Substitutions in a nanobody against a tetratricopeptide repeat protein

The target is a tetratricopeptide repeat-containing protein from Cyanophyceae: DAEPLYIQALEMTKRLLGDEHPSVATSLNNLAALYDSQGRYSEAEPLYIQALTMRKHFLGDEHPSVATSLNNLAELYRSQGRYSDAEPLYIQSLDMIKRLLGDKHPAVATCLNNLALLYDSQGRYSEAEPLYIQALTM

The starting nanobody, numbered sequentially along its chain, is: QVQLQESGGGLVQAGGSLRLSCAASGSTSSINMMGWYRQAPGKQRELVAVIMRSSTVYADSVKGRFTISRDNAKNTVYLQMDSLRPEDTAVYYCNAMAFGRRWLEYWGQGTQVTVSS

Structure prediction before any mutation:
């Protein structure tokens, strides 16, 4: 059971580095992803939002860790069928990764696949296919 | 859970070389990218280099001077830093990512690199 280990990591990070440290946001994001993967969406969402808020506050609105939070929150919303909430977050994450880390950064391919999955989930196949193809040729 | 341990930092004169190591332990099978970031005092953490299975990406400021490599048998990533400059002075952090539908991110504690002029 991974949950106790994630909770232990979060509490240790808070004790060593303080509640308002970027490493706390990383721990929250990873715990949220665990809950999300278990279908525990109501438990995941506030942790993802807290991680996003902390990262923007301490790292700035334009940061790779912020792009991570946007991607994960988008996927949480897509998993719940909340497609209109997810789409802008995926697009923001993709554009941010391109601006900060370059069009060739490995995360760009992953962002494209995730955005394609969003469209695929809605039956918007003509929008999904070029994104899948672009990710494959990277 | 993944743990990352950096080593190899230290003080070096401009023009010198250092090699950083980052050993990954724990549940490493889901890791599909590892890399190095650095943070100088008063600056935000910036990308230095990343490595995936078949590709590498370098920040423009380090191209031609730094080389990232990986030893899969040891779950270890290296950063060879040649022709070091005072502006390379920073805490260098190892990063590991599991990119998928959901992204997981792991960081090391950092190792100090100081380049004297």
């Amino acid at each position: 059971d991974a949950e106790p280990l994630y909770i232990q990591a979060l509490e240790m990070t808070k004790r060593l580095l303080g509640d308002e440290h970027p490493s706390v946001a990383t721990s929250l994001n990873n715990l949220a992803a665990l809950y999300d993967s278990q279908g525990r969406y109501s438990e995941a969402e506030p942790l993802y939002i807290q991680a996003l808020t902390m990262r923007k506050h301490f790292l700035g609105d334009e940061h790779p860790s912020v792009a991570t939070s946007l991607n994960n929150l988008a996927e949480l919303y897509r998993s719940q069928g909340r497609y209109s909430d997810a789409e802008p977050l995926y697009i923001q994450s993709l554009d941010m990764i391109k601006r900060l880390l370059g069009d060739k950064h490995p995360a760009v391919a992953t962002c494209l696949n995730n955005l394609a999955l969003l469209y695929d989930s809605q039956g918007r196949y003509s929008e999904a296919e070029p994104l899948y193809i672009q990710a494959l040729t990277m | 859970q993944v743990q990352l341990q950096e080593s190899g930092g230290g003080l070096v004169q401009a023009g010198g070389s250092l090699r950083l190591s980052c050993a990954a332990s724990g549940s490493t099978s889901s890791i599909n990218m590892m890399g190095w970031y650095r943070q100088a005092p008063g600056k935000q953490r910036e990308l230095v280099a990343v490595i995936m299975r078949s590709s590498t990406v370098y920040a423009d400021s380090v191209k031609g001077r730094f080389t990232i490599s990986r030893d899969n048998a040891k779950n270890t990533v290296y950063l060879q830093m040649d022709s070091l400059r005072p502006e390379d002075t920073a805490v260098y952090y190892c990063n590991a990512m599991a990119f998928g539908r959901r992204w997981l991110e792991y960081w090391g504690q950092g190792t100090q690199v100081t380049v004297s002029s």

All structures and outcomes here come from computation, and no affinity has been measured.

The first mutant, Arg102Tyr in the binder's CDR3, is predicted to weaken binding. Arg102 lies against target Asp36 and Glu75 and forms a salt bridge with Asp36. Tyrosine has no positive charge to offer these acids, which may explain the loss, although the mutant cannot be placed reliably enough to read its contacts. The starting sequence remains the working design.

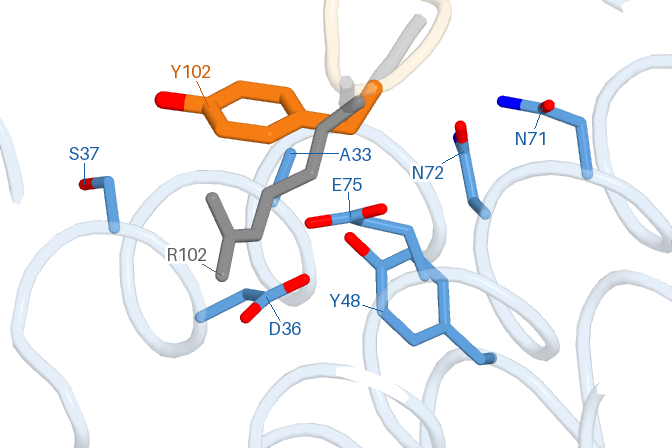
Arg102Tyr is shown near target Asp36 and Glu75, with the old side chain gray, the new one orange and target residues blue. Here and below, any dashes link polar atoms that lie close in one sampled model; the text follows the consensus of the predictions, so the two can differ.

With Met52Ser in CDR2, predicted binding is greatly improved. Methionine rests on target Pro106, whereas serine only grazes His105 and Pro106. Elsewhere, binder Met33 leaves His105, while the framework gains packing: Tyr37 against target His63, and Gln44 against Phe58 and Leu59. The shorter side chain may let the whole nanobody settle more favorably. This mutant becomes the working design.

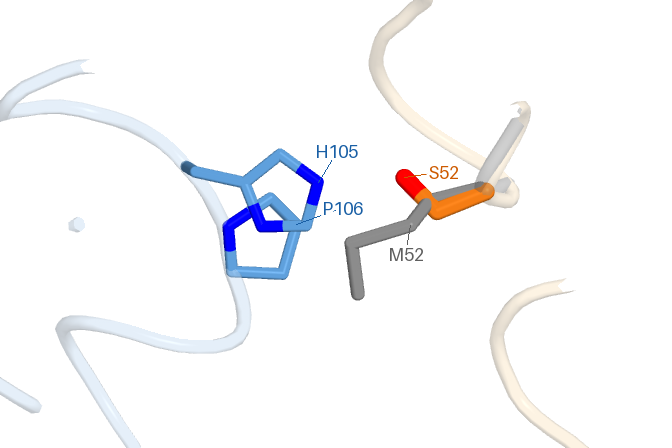
Met52Ser is shown beside target His105 and Pro106, with the old binder overlaid on the new pose.

Arg53Pro, also in CDR2, is expected to reduce affinity. Neither residue keeps a steady hold on the target, so contacts do not explain the result. Proline restricts the backbone and might distort the loop. Arg53 stays.

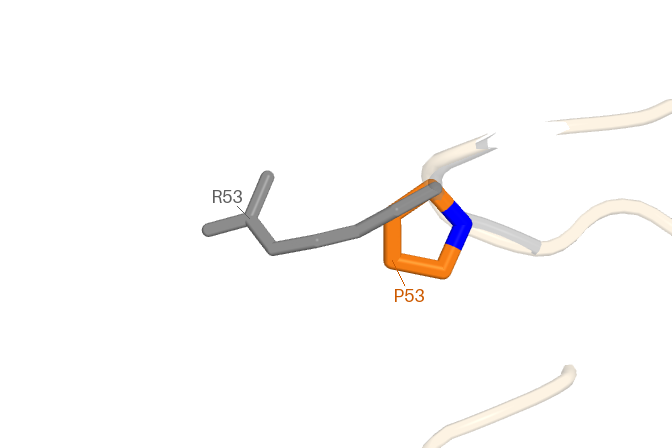
Arg53Pro is shown with no target residue close enough to draw.

Ile31Phe in CDR1 leaves predicted binding essentially unchanged. Neither side chain engages the target consistently, so the aromatic ring apparently has nothing to add. The working design keeps Ile31.

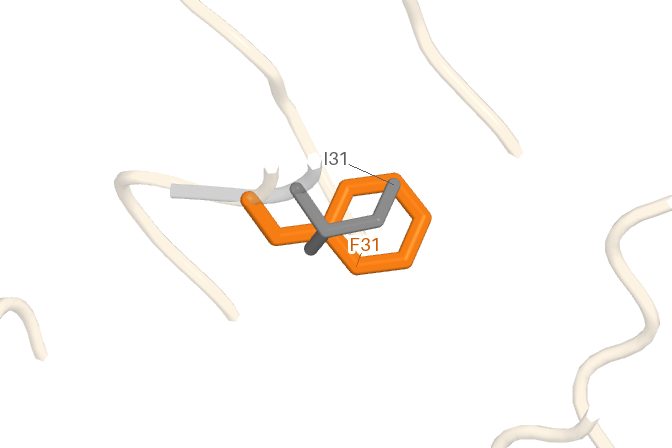
Position 31 is shown for Ile31Phe, with no target residue near enough to appear.

Ser52Asn is predicted to weaken binding. Asparagine presses on target Pro106, as methionine did, and binder Met33 returns to His105. Meanwhile binder Gln44 loses target Phe58, and binder Met97 loses Pro64. This partial return to the starting arrangement suggests that size matters at position 52, since both larger residues, one polar and one not, fare worse than serine. Ser52 is retained.

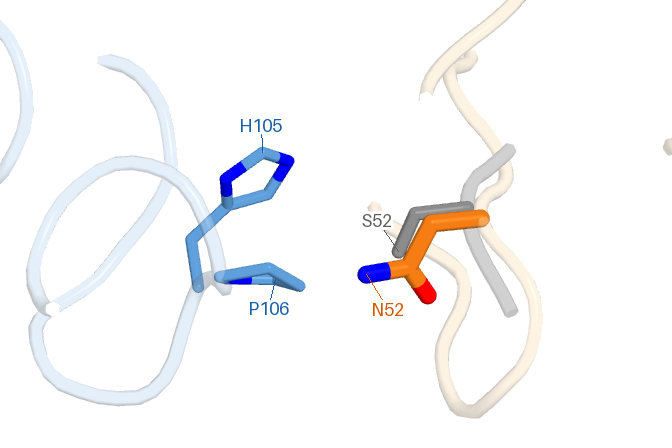
Ser52Asn is shown next to target His105 and Pro106.

Together, Arg101Thr and Arg102Asp in CDR3 are expected to reduce affinity sharply. Thr101 keeps the backbone hydrogen bond to target Asn71 and the packing on Glu75, but loses Leu117, and it no longer sets a positive charge near Arg78. In the working design, Arg102 forms salt bridges with target Asp36 and Glu75. Asp102 gives these up, hydrogen bonds to Tyr48 and puts a negative charge beside Asp36. Repulsion is a plausible cause, but the two effects cannot be separated. Both arginines stay.

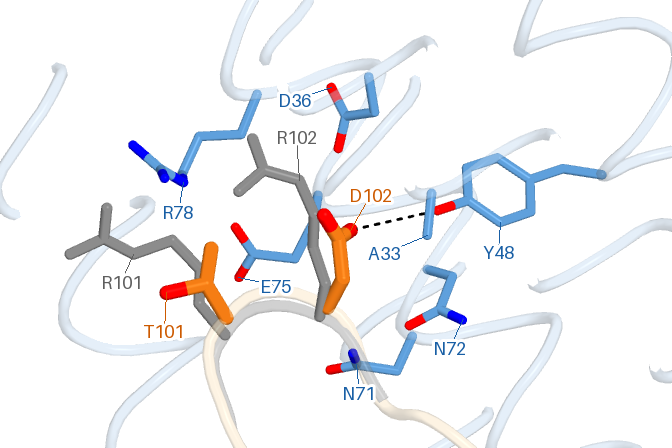
Arg101Thr and Arg102Asp are shown among target Asp36, Tyr48, Asn71, Glu75 and Arg78.

Trp103Ser in CDR3 is expected to enhance affinity. Tryptophan packs against target Ala67, Thr68, Asn71, Ile97, Thr110 and Cys111. Serine retains only Thr68 from that patch, but the backbone hydrogen bonds to Asn29 and Asn72 survive. Binder Met97 now reaches Thr68 and Phe99 reaches Thr68 and Ile97, although Arg102 loses its packing on Glu75. The indole may have been keeping its neighbors off the surface, so extensive contact need not mean a good fit. Ser103 joins the working design.

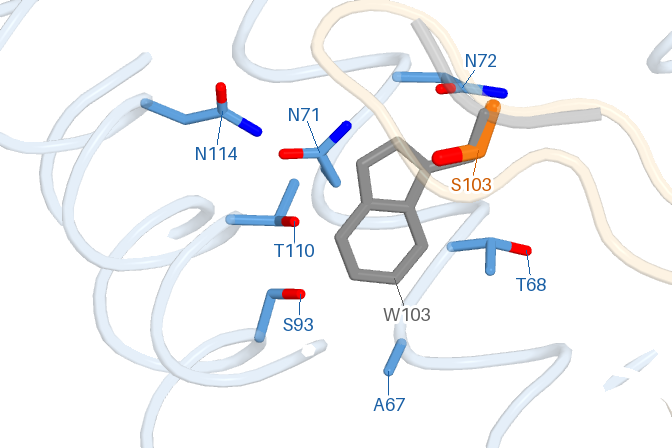
Trp103Ser is shown with target Ala67, Thr68, Asn71, Asn72 and Thr110.

Predicted binding is reduced by Val57Ile in CDR2. Valine sits against target Leu101, and isoleucine touches both Leu101 and His105. An added contact does not itself explain a loss, though the extra carbon may crowd this edge of the interface. Val57 is kept.

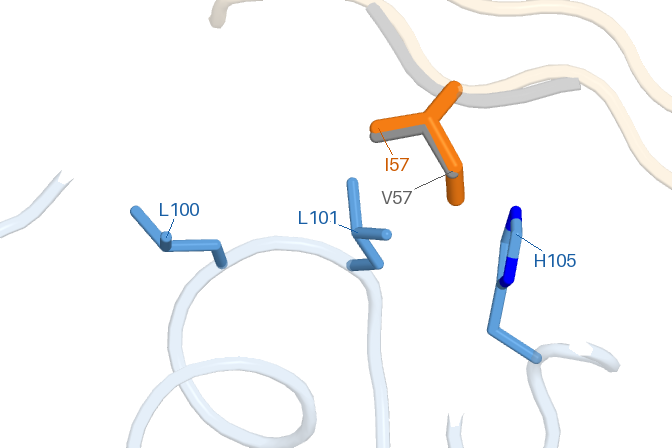
Val57Ile is shown near target Leu100, Leu101 and His105.

For Leu104Ile in CDR3, predicted binding is about the same. Both isomers lean on target Asn30, so the position of the branch seems unimportant. The working design keeps leucine.

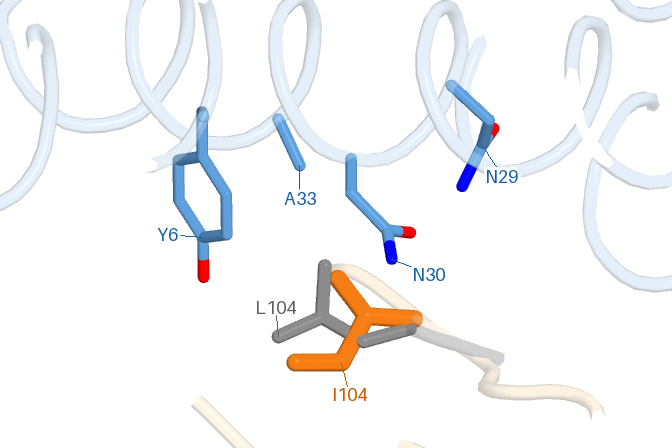
Leu104Ile is shown beside target Asn29, Asn30 and Ala33.

The CDR3 pair Met97Tyr and Arg101Tyr is predicted to weaken binding greatly. Tyr97 keeps methionine's packing on target Pro64 and Thr68 and adds packing and hydrogen bonds with Ser65. Tyr101 still touches Leu117 and bonds to Asn71 through its backbone, but leaves Glu75. Binder Glu105 gains packing on target Arg55, while binder Tyr37 loses Pro64 and Phe99 loses Ile97 and Cys111. The rings may displace their neighbors, or the lost Glu75 contact may matter, and neither substitution can be blamed alone. Both are discarded.

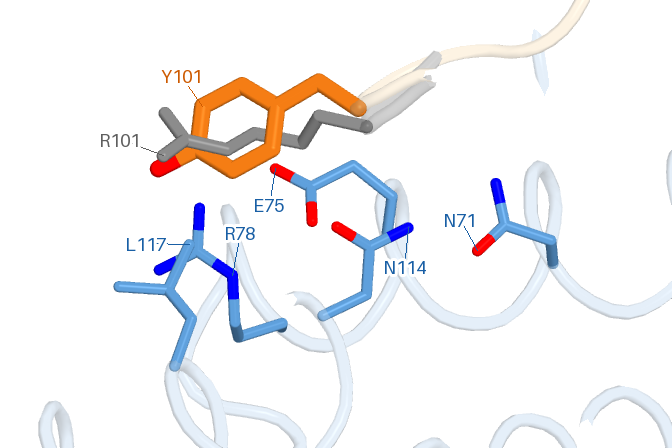
Arg101Tyr, one substitution of the pair, is shown with target Asn71, Glu75, Arg78 and Leu117.

Leu104Ser makes no appreciable difference to predicted binding. Serine merely brushes target Asn29 and Asn30, and binder Glu105 gains packing on Arg55. Leucine's contact with Asn30 therefore seems to contribute little, or to be easily compensated. The working design is unaltered.

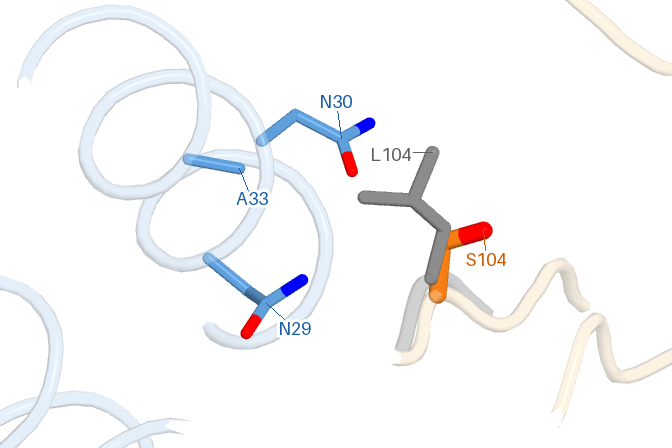
Leu104Ser is shown alongside target Asn29, Asn30 and Ala33.

Combining Phe99Gly with Ser103Tyr in CDR3 is expected to reduce affinity. Glycine surrenders all of phenylalanine's packing on target Thr68, Ile97, Thr110 and Cys111. Tyr103 keeps serine's contacts and adds Asn71. Binder Arg102 regains its packing on Glu75, but Gly100 loses a backbone hydrogen bond to Asn71. The stripped nonpolar contact, the renewed bulk at 103 or both could be responsible. Neither substitution is adopted.

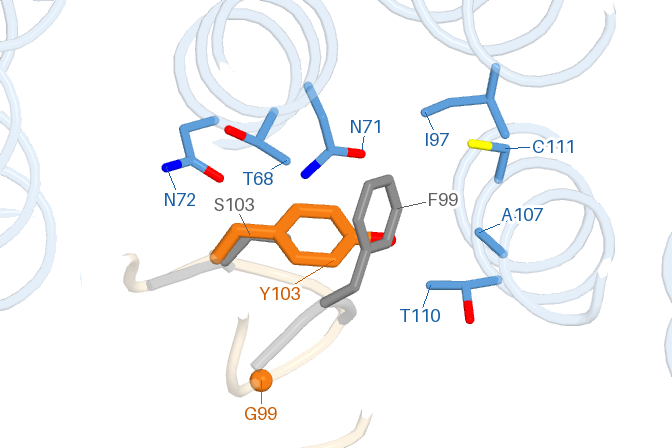
Phe99Gly and Ser103Tyr are shown with target Thr68, Asn71, Ile97, Thr110 and Cys111.

Ser54Gly in CDR2, together with Phe99Ile, is predicted to strengthen binding. Ser54 only skims target Pro106, and glycine makes no lasting contact. Ile99 packs on Ala107 and Thr110, giving up Thr68, Ile97 and Cys111. Binder Ser52 gains a hydrogen bond to target His105 and Arg102 packs on Glu75 again, while Gly100 loses its backbone bond to Asn71. Glycine may ease CDR2 into position and isoleucine may suit the small nonpolar patch, but the credit cannot be divided. Both enter the working design.

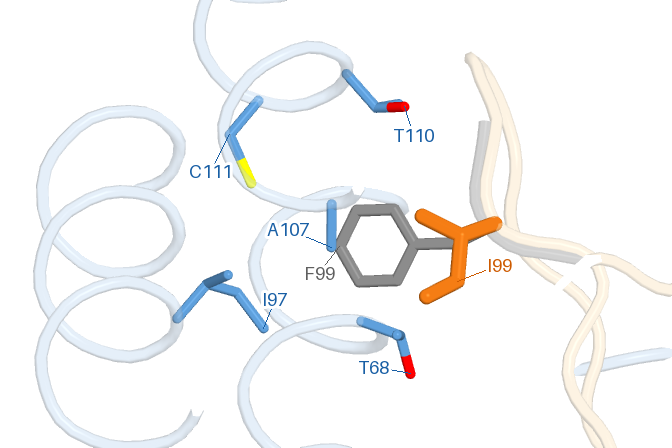
Phe99Ile, one of the two substitutions, is shown near target Thr68, Ile97, Ala107, Thr110 and Cys111.

Predicted binding is greatly reduced when Arg102His accompanies Ser103Lys. The original residues supply salt bridges to target Asp36 and Glu75, backbone bonds to Asn29 and Asn72, and packing on Thr68. The mutant has no dependable modelled position, so its contacts are uncertain. Histidine is shorter than arginine and usually neutral, and lysine puts length and charge where serine fitted, so either could be harmful. The pair is dropped.

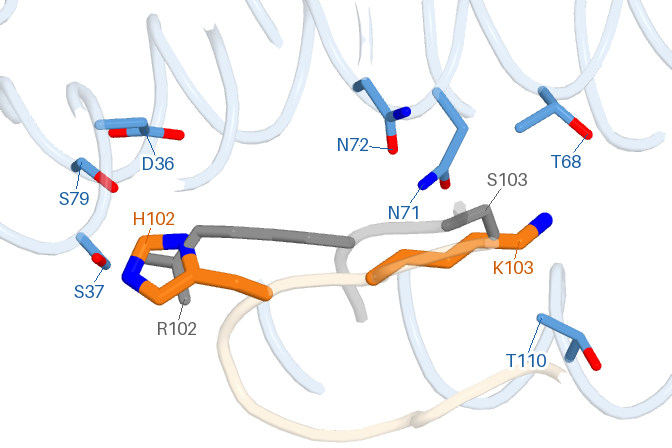
Arg102His and Ser103Lys are shown with target Asp36, Ser37, Thr68, Asn71 and Asn72.

With Leu104Tyr, predicted binding is effectively unchanged. The contact moves from target Asn30 to Ala33. Since aliphatic, small polar and aromatic residues all perform similarly, this position appears permissive. Leu104 remains.

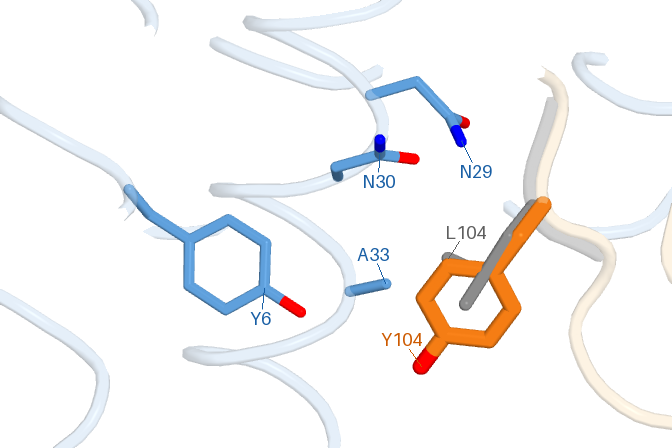
Leu104Tyr is shown near target Tyr6, Asn30 and Ala33.

Ser103Thr is expected to leave affinity much as it is. Threonine preserves the backbone bonds to target Asn29 and Asn72 and the packing on Thr68, though binder Ile99 slips off Ala107. There seems to be room for an extra methyl group, with no benefit from it. Ser103 stays.

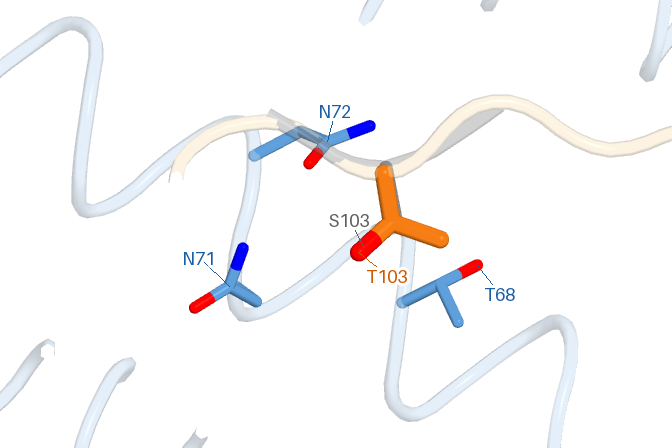
Ser103Thr is shown beside target Thr68, Asn71 and Asn72.

Arg101Pro is predicted to weaken binding. The backbone bond to target Asn71 persists, but packing on Glu75 and Leu117 disappears, and binder Ile99 loses Ala107. Removing the positive charge near target Arg78 is evidently not enough to compensate. Arginine's reach probably matters, since neither threonine nor tyrosine covered both Glu75 and Leu117 either, though proline may also strain the loop. Arg101 is retained.

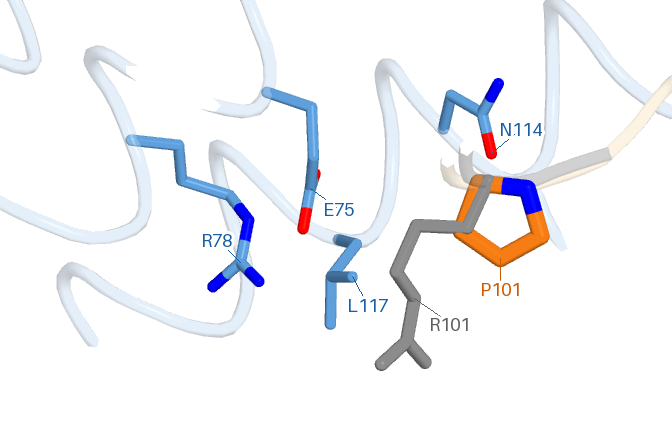
Arg101Pro is shown with target Glu75, Arg78, Asn114 and Leu117.

The best design overall carries Met52Ser, Ser54Gly, Phe99Ile and Trp103Ser. Its modelled interface is confident, and its predicted binding is greatly improved over the start. Its sequence is: QVQLQESGGGLVQAGGSLRLSCAASGSTSSINMMGWYRQAPGKQRELVAVISRGSTVYADSVKGRFTISRDNAKNTVYLQMDSLRPEDTAVYYCNAMAIGRRSLEYWGQGTQVTVSS

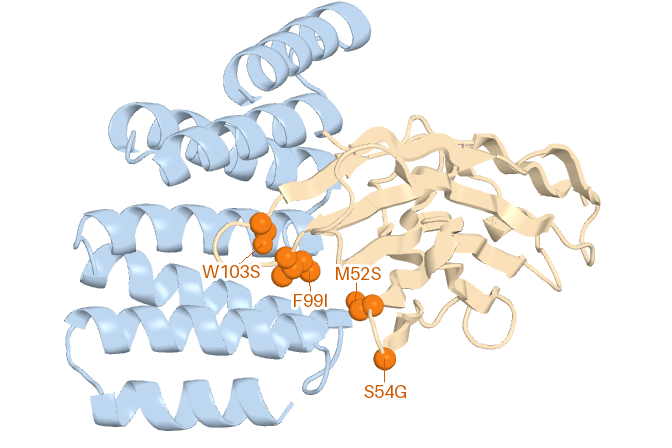
The final complex is shown with the target pale blue, the binder pale orange and the side chains that differ from the start as orange spheres.

For this target, the predictions favor a CDR3 that combines charge pairing with backbone hydrogen bonds. Binder position 102 does best with arginine facing target Asp36 and Glu75, and position 101 with arginine spanning Glu75 and Leu117. The backbone of binder residues 100, 101 and 103 bonds to target Asn114, Asn71, Asn29 and Asn72. A small serine or threonine suits 103, and nonpolar Met97 and Ile99 cover target Pro64, Thr68, Ala107 and Thr110, although neither position was varied alone. Binder Glu105 pairs with target Arg55 but was never substituted.

In CDR2, the predictions favor serine at 52 beside target His105 and valine at 57 against Leu101, with the framework lying along target Phe58, Leu59, His63 and Pro64. Binder positions 31 and 104 tolerate the substitutions tried. The changes to avoid are replacing either CDR3 arginine, enlarging 52 or 57, placing a bulky residue at 103, and putting proline at 53 or 101.